The target is a tail fiber assembly protein from Salmonella enterica, or possibly one domain of it: MACSTGGVDRVPDTDENRRADISGGWQFKDGKVAQRVYSPEELRKRAEAEKVRRLAEAEAAIAPLARAVKLKIATDEEIKQLETWELYSVMVNRVDTSSPTWPEIPL

The starting design is an 82-residue minibinder: MSLFKLFKKYMPIYEKLAKEEMIKQGLDPDKYDFDIINELNKNGEPDGFMLEIKRESKSGKPYYEIIEFDKNGNYLFSLWRQ

A model of the two together, with the target as the first chain:
Amino acid sequence: MACSTGGVDRVPDTDENRRADISGGWQFKDGKVAQRVYSPEELRKRAEAEKVRRLAEAEAAIAPLARAVKLKIATDEEIKQLETWELYSVMVNRVDTSSPTWPEIPL
Amino acid sequence: MSLFKLFKKYMPIYEKLAKEEMIKQGLDPDKYDFDIINELNKNGEPDGFMLEIKRESKSGKPYYEIIEFDKNGNYLFSLWRQ
């Protein structure tokens, strides 16, 4: 069924037509699959949203660890984890959303 | 599985969610043109979808309202473009 419209349904899988990365957005309409190219503005806004999500995740991880340190009941592991998340949060905050490079999310 | 078969499986689900969102915003899905963009992660797995609604400004100029959803169908963010 992938070729039901005389081959127009898909791009031939040749070196000239080979996609470098399957990730991203894809339009599926009238039985046809096509990659959707994001504009620079769309990419920047998606990166801005990603930054907000990552900062929120970092804050959620930091809050309980910071309380444990403040109350002087943090384990050595919790102290190290706090430092890792705090560095991550600083790095995420500094990401240029027009040319994003994301730090690895802490384990 | 081919991309065709994967998207054919998920499109009815995303269409239902998209129409529900449009109704929540007071937009009649039968009166507004919209598109659904399937999103994949680097492993080729579903990673959410984007709802693109064709809108018109008060001056009559077209623009798009874009709404991003995660892989579980939860709203993530909105943006607008010309």

The site has two parts. One is a largely hydrophobic patch formed by target Ile22, Trp26, Phe28 and Val33. The binder covers it with its first helix, while its first strand makes backbone hydrogen bonds to target Gly24 and Trp26. The other is more polar, running from target Arg36 and Tyr38 into a helix that carries Glu42, Lys45, Arg46, Ala49, Glu50 and Arg53. It faces the binder's strands.

All structures and binding outcomes here are computed predictions, and none comes from an experiment. Each candidate makes one mutation in the baseline, meaning the best binder design so far.

The first candidate changes leucine 79 to tyrosine on the binder's fourth strand, where the leucine rests against target Lys45. The mutation is predicted to strengthen binding and enters the baseline. Tyrosine keeps that contact and also reaches target Glu42 and Arg46. Charged side chains have nonpolar stems, and a broad ring probably covers them better than leucine does.

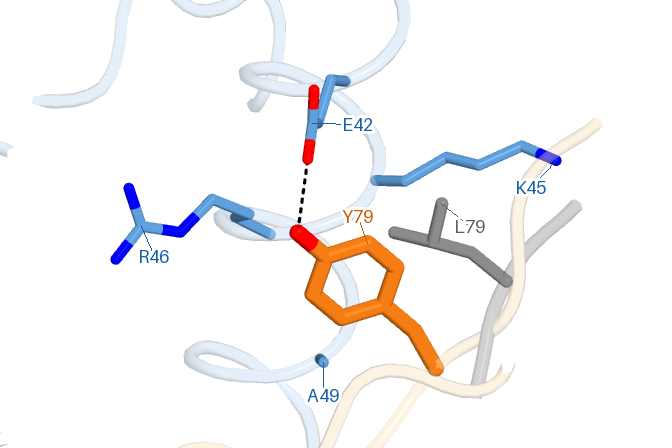
Leucine 79 to tyrosine, with the old side chain in gray, the new one in orange, and target Glu42, Lys45, Arg46 and Ala49 in blue. These views use one predicted model apiece and draw its polar contacts as dashes; only those that persist from model to model count as bonds in the text.

On the third strand, isoleucine 66 to aspartate replaces a residue with no consistent target contact. The result is a predicted gain, and it is carried forward. The aspartate sits near target Glu42, a like charge that should repel it, so the contacts do not explain the improvement.

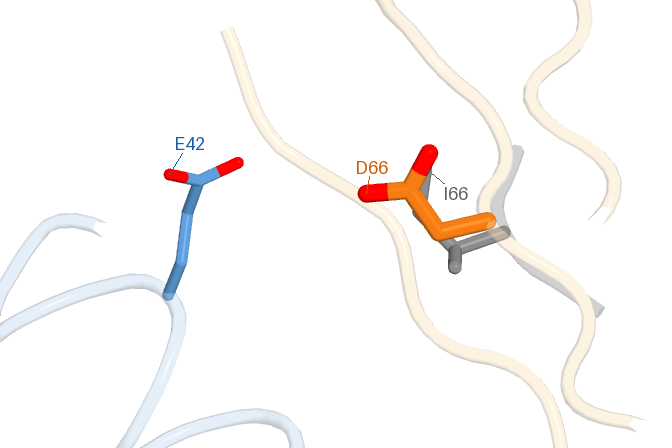
Isoleucine 66 to aspartate, shown with target Glu42.

Phenylalanine 77 to serine removes a fourth-strand ring that lies across target Arg46, Ala49 and Glu50. This candidate scores below the baseline and is set aside. Serine hydrogen bonds to target Arg53, but the binder shifts, and its Lys8 and Met11 lose touch with target Phe28. The new bond seems a poor trade for the ring's packing.

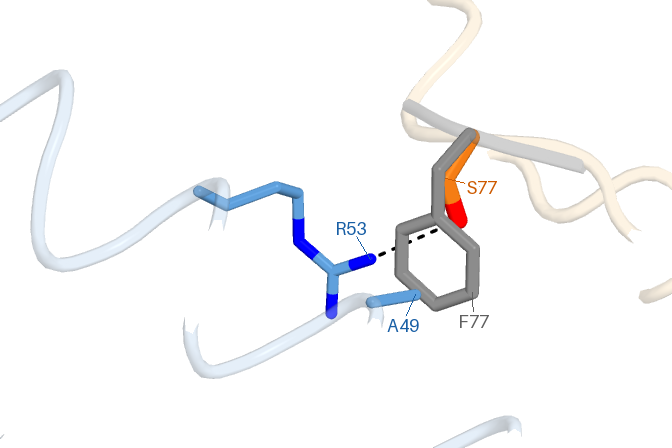
Phenylalanine 77 to serine near target Ala49 and Arg53, with the old binder overlaid on the new pose.

Further along that strand comes tryptophan 80 to aspartate, at a position whose backbone hydrogen bonds to target Lys45. The predicted gain is large, and Asp80 joins Tyr79 and Asp66 in the baseline. The backbone bond persists, and hydrogen bonds elsewhere are actually lost, so direct contacts offer no explanation. Perhaps an acid suits the nearby positive charges, or this spot is better off without a bulky hydrophobic group.

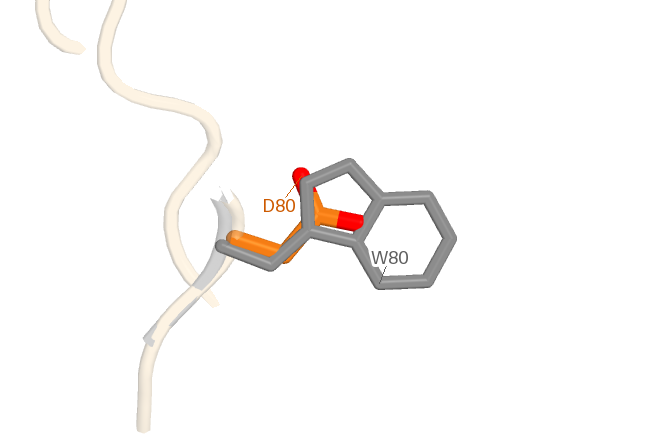
Tryptophan 80 to aspartate, with no target residue close enough to draw.

Glutamate 68 to glycine takes away a third-strand side chain that forms a salt bridge with target Arg46. Binding is predicted to weaken, so the glutamate stays. Glycine makes no lasting contact, and the binder moves, with its Phe77 leaving target Ala49 and Glu50. A new bridge from binder Asp66 to target Arg36 apparently cannot compensate, and glycine's flexibility may also loosen the strand.

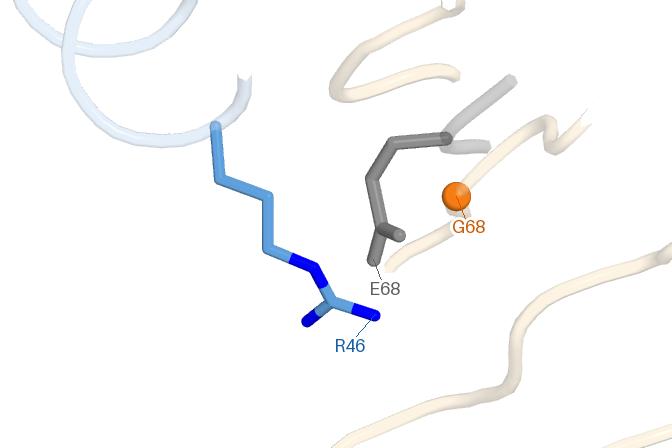
Glutamate 68 to glycine, shown with target Arg46.

Phenylalanine 77 to arginine puts a long, positive side chain where the ring meets target Arg46, Ala49 and Glu50. It scores far below the baseline. Arginine touches the same residues and forms a salt bridge with Glu50, but it also lies near the positive charges of target Arg46 and Arg53, and the binder is displaced. Repulsion plausibly adds to the cost of losing the ring.

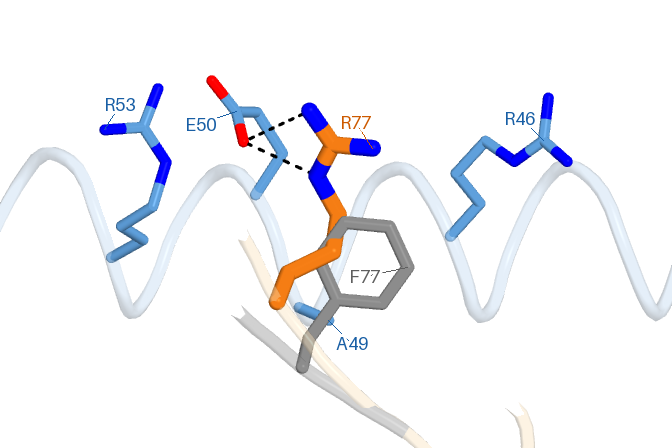
Phenylalanine 77 to arginine among target Arg46, Ala49, Glu50 and Arg53.

Phenylalanine 77 to histidine presents that same surface with a smaller, polar ring. The mutation is predicted to be damaging and is not kept. Histidine contacts target Ala49 and Glu50, hydrogen bonding to the latter, but no longer covers Arg46. It appears to do only part of phenylalanine's job.

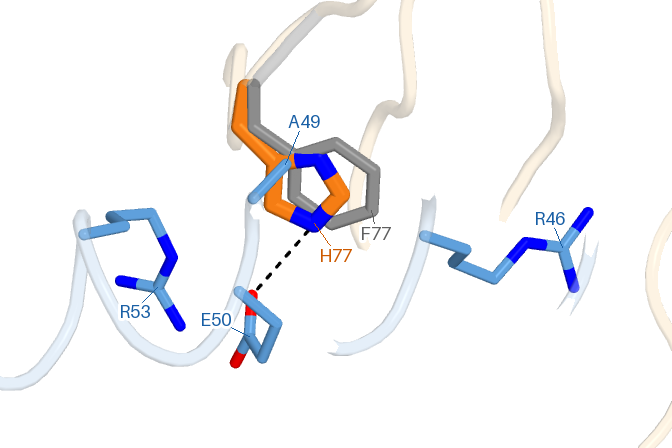
Phenylalanine 77 to histidine, with target Arg46, Ala49, Glu50 and Arg53.

On the first strand, aspartate 35 to glutamate lengthens an acid that pairs with target Lys29. The change is predicted to be tolerated, with no clear difference, and the baseline keeps aspartate. Glutamate preserves the salt bridge and adds a hydrogen bond to target Gln27, which in turn loses contact with binder Ile37. Either acid seems able to serve here.

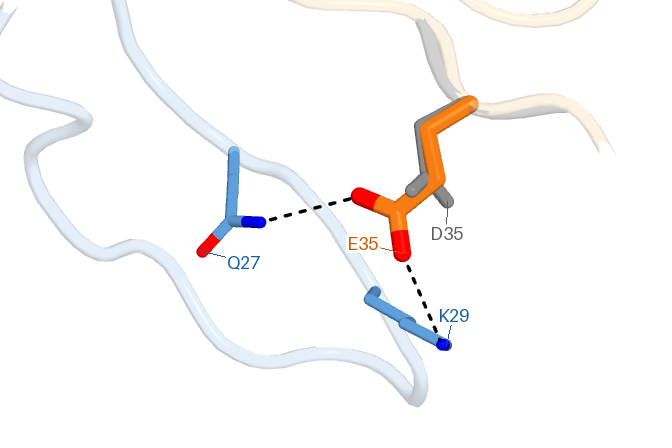
Aspartate 35 to glutamate beside target Gln27 and Lys29.

Leucine 3 to phenylalanine enlarges a first-helix residue nestled against target Ile22, Trp26 and Val33. This is a predicted loss. The ring retains Trp26 and Val33 but trades Ile22 for target Asn17 and Ala20, and binder Phe4 and Lys8 come away from target Phe28. The extra bulk probably fits only by pushing the helix out of place.

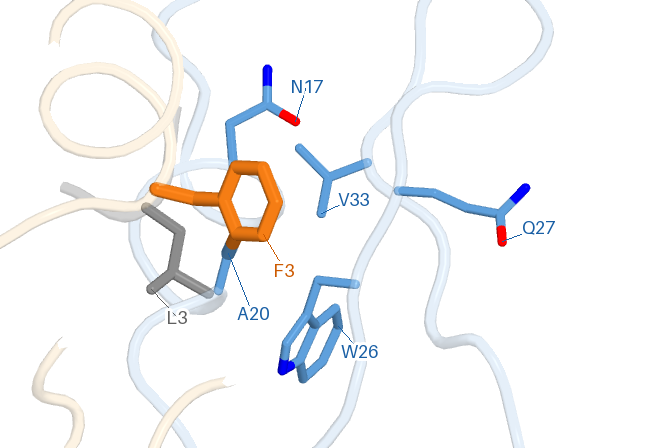
Leucine 3 to phenylalanine near target Asn17, Ala20, Trp26 and Val33, with the old binder overlaid on the new pose.

Phenylalanine 77 to isoleucine swaps the ring on target Arg46, Ala49 and Glu50 for a branched hydrophobic group. Predicted binding weakens sharply. Isoleucine reaches only Ala49, and the binder settles differently. Hydrophobicity alone seems insufficient at this position, where the reach and flat shape of phenylalanine likely matter too.

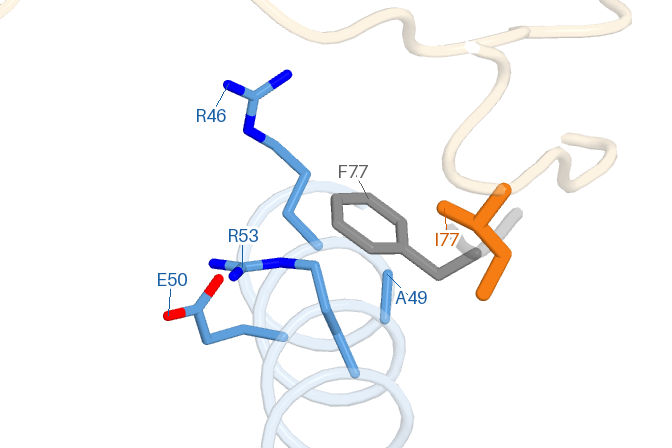
Phenylalanine 77 to isoleucine, facing target Arg46, Ala49, Glu50 and Arg53.

On the second strand, methionine 50 to serine shortens a side chain that leans on target Tyr38. The candidate falls far below the baseline in predicted binding. Serine gives up Tyr38 for a hydrogen bond to target Arg46, while binder Leu76 and Phe77 lose contacts along the target helix. Methionine probably fills space that a small polar group leaves empty.

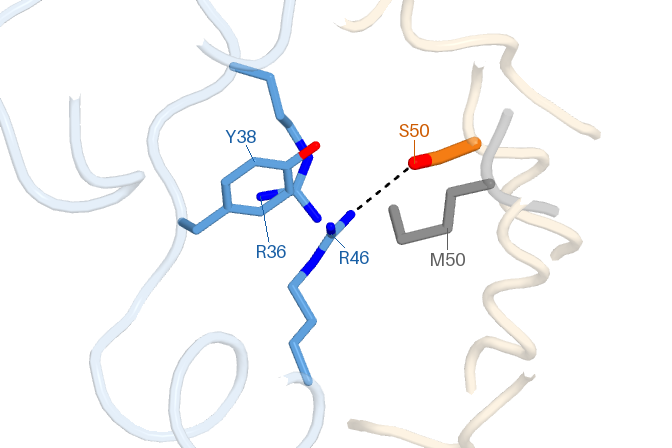
Methionine 50 to serine, with target Arg36, Tyr38 and Arg46.

Leucine 76 to tryptophan alters a fourth-strand residue that touches target Arg53. It is predicted to weaken binding, and leucine is retained. Tryptophan contacts both Arg53 and target Glu50, while across the interface binder Leu3 loses target Ile22. The local contacts do not account for the loss, though the large ring may disturb the fit elsewhere.

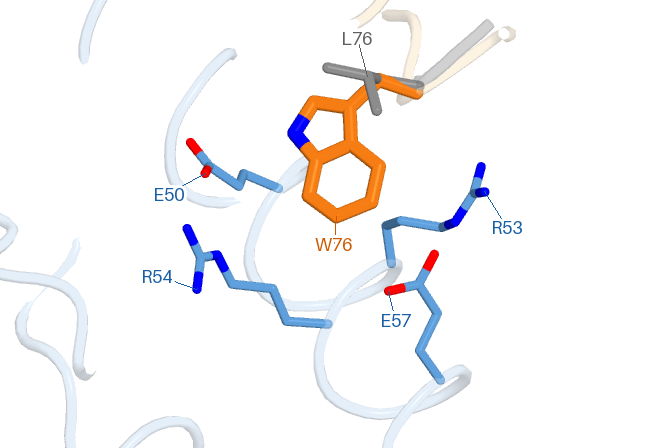
Leucine 76 to tryptophan near target Glu50, Arg53, Arg54 and Glu57.

Glutamate 39 to alanine trims a first-strand residue that touches target Gly24, hydrogen bonds to Tyr38 and forms a salt bridge with Arg46. The predicted loss is large. The binder can no longer be placed reliably on the target, so its new contacts are unknown. Glutamate's polar links probably help tie the two parts of the interface together.

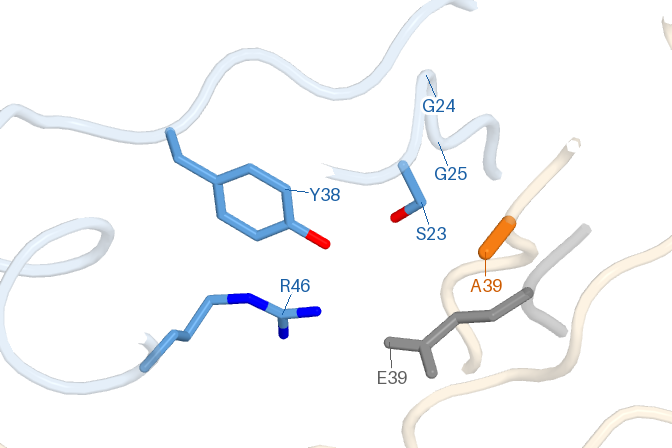
Glutamate 39 to alanine, with target Ser23, Gly24, Gly25, Tyr38 and Arg46.

Tyrosine 79 to histidine replaces the ring that, in the current baseline, lies against target Lys45 and Arg46. It is predicted to be very damaging. Histidine touches the same residues, although neighboring binder Phe77 loses Arg46. The contacts hardly explain a drop this large, but tyrosine's advantage over both histidine and leucine suggests that a larger aromatic surface helps.

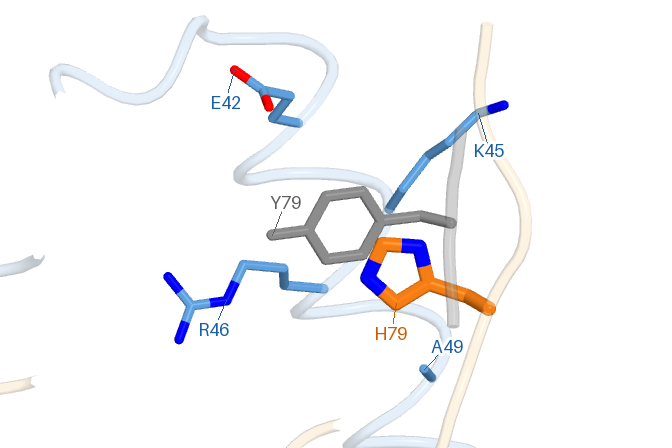
Tyrosine 79 to histidine beside target Glu42, Lys45, Arg46 and Ala49.

Phenylalanine 77 to aspartate puts a short acid in place of the ring spanning target Arg46, Ala49 and Glu50. A large predicted loss follows. Aspartate touches Ala49 and forms a salt bridge with target Arg53, but leaves Arg46 and Glu50 uncovered. As with serine, arginine and histidine, a new polar interaction apparently cannot replace the phenyl ring.

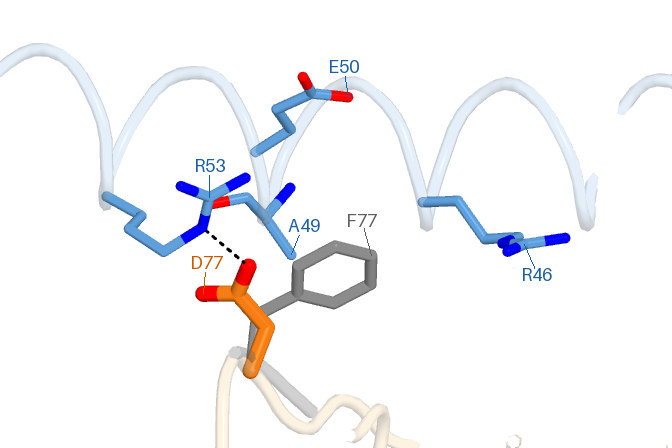
Phenylalanine 77 to aspartate, with target Arg46, Ala49, Glu50 and Arg53.

Leucine 40 to threonine changes a first-strand residue whose side chain meets target Ile22 and Trp26 and whose backbone pairs with Gly24. The candidate scores below the baseline. Threonine keeps the backbone pairing and the Trp26 contact, but hydrogen bonds to the backbone of Ile22 instead of packing against it, and the binder's first helix changes position. The patch likely prefers the larger, nonpolar leucine.

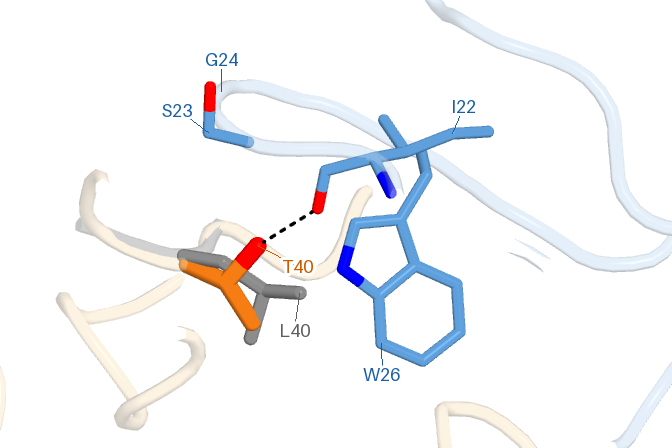
Leucine 40 to threonine near target Ile22, Ser23, Gly24 and Trp26, with the old binder overlaid on the new pose.

Isoleucine 36 to phenylalanine, also on the first strand, replaces a residue that only grazes target Trp26. Binding is predicted to weaken, leaving the baseline unchanged. The ring just brushes target Trp26 and Gln27, while binder Asp35 loses its salt bridge to target Lys29 and the first helix sheds some contacts. The added bulk may unsettle its neighbors while contributing little itself.

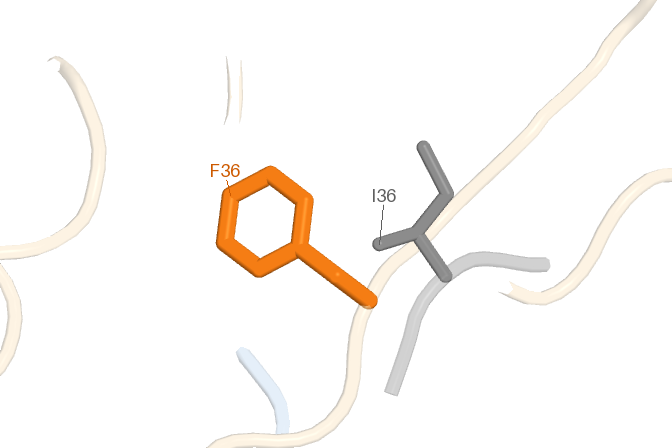
Isoleucine 36 to phenylalanine, with no target residue near enough to show.

The best design combines leucine 79 to tyrosine, isoleucine 66 to aspartate and tryptophan 80 to aspartate. It scores far above the start in predicted binding, and its interface is modelled with confidence.

Its sequence is: MSLFKLFKKYMPIYEKLAKEEMIKQGLDPDKYDFDIINELNKNGEPDGFMLEIKRESKSGKPYYEDIEFDKNGNYLFSYDRQ

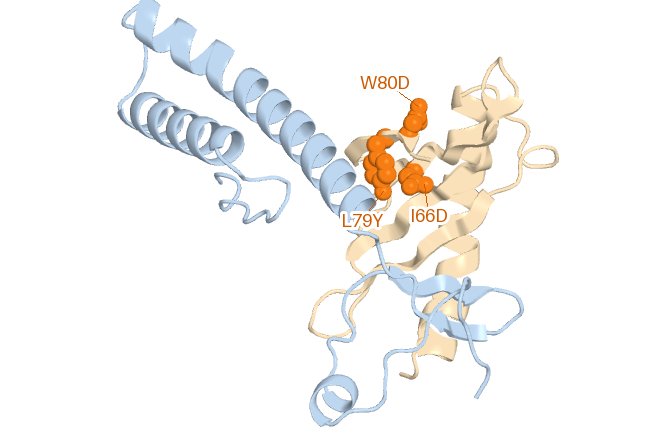
The whole final complex, with the target in pale blue, the binder in pale orange and the side chains that differ from the start as orange spheres.

At the target's hydrophobic patch, the predictions favor nonpolar side chains that fit without crowding. Binder Leu3 is preferred to phenylalanine and Leu40 to threonine, while nearby Ile36 is preferred to phenylalanine. Binder Phe4, Phe7 and Met11 also cover the patch, though they are not varied here. The backbones of binder Asn38 and Leu40 pair with the target, and either acid at position 35 can meet target Lys29.

On the polar side, the predictions favor acids at binder positions 39 and 68 for target Arg46, with Glu39 especially important, and methionine at 50 against target Tyr38. Despite its charges, the target helix is best covered by aromatic rings, namely binder Phe77 and Tyr79, with leucine rather than tryptophan at 76. Aspartates at binder positions 66 and 80 are favored too, for reasons the contacts leave open. The changes to avoid are removing the acids that hold target Arg46, placing a positive charge at 77 beside the target's arginines, and giving up well-fitted packing for an isolated hydrogen bond or salt bridge.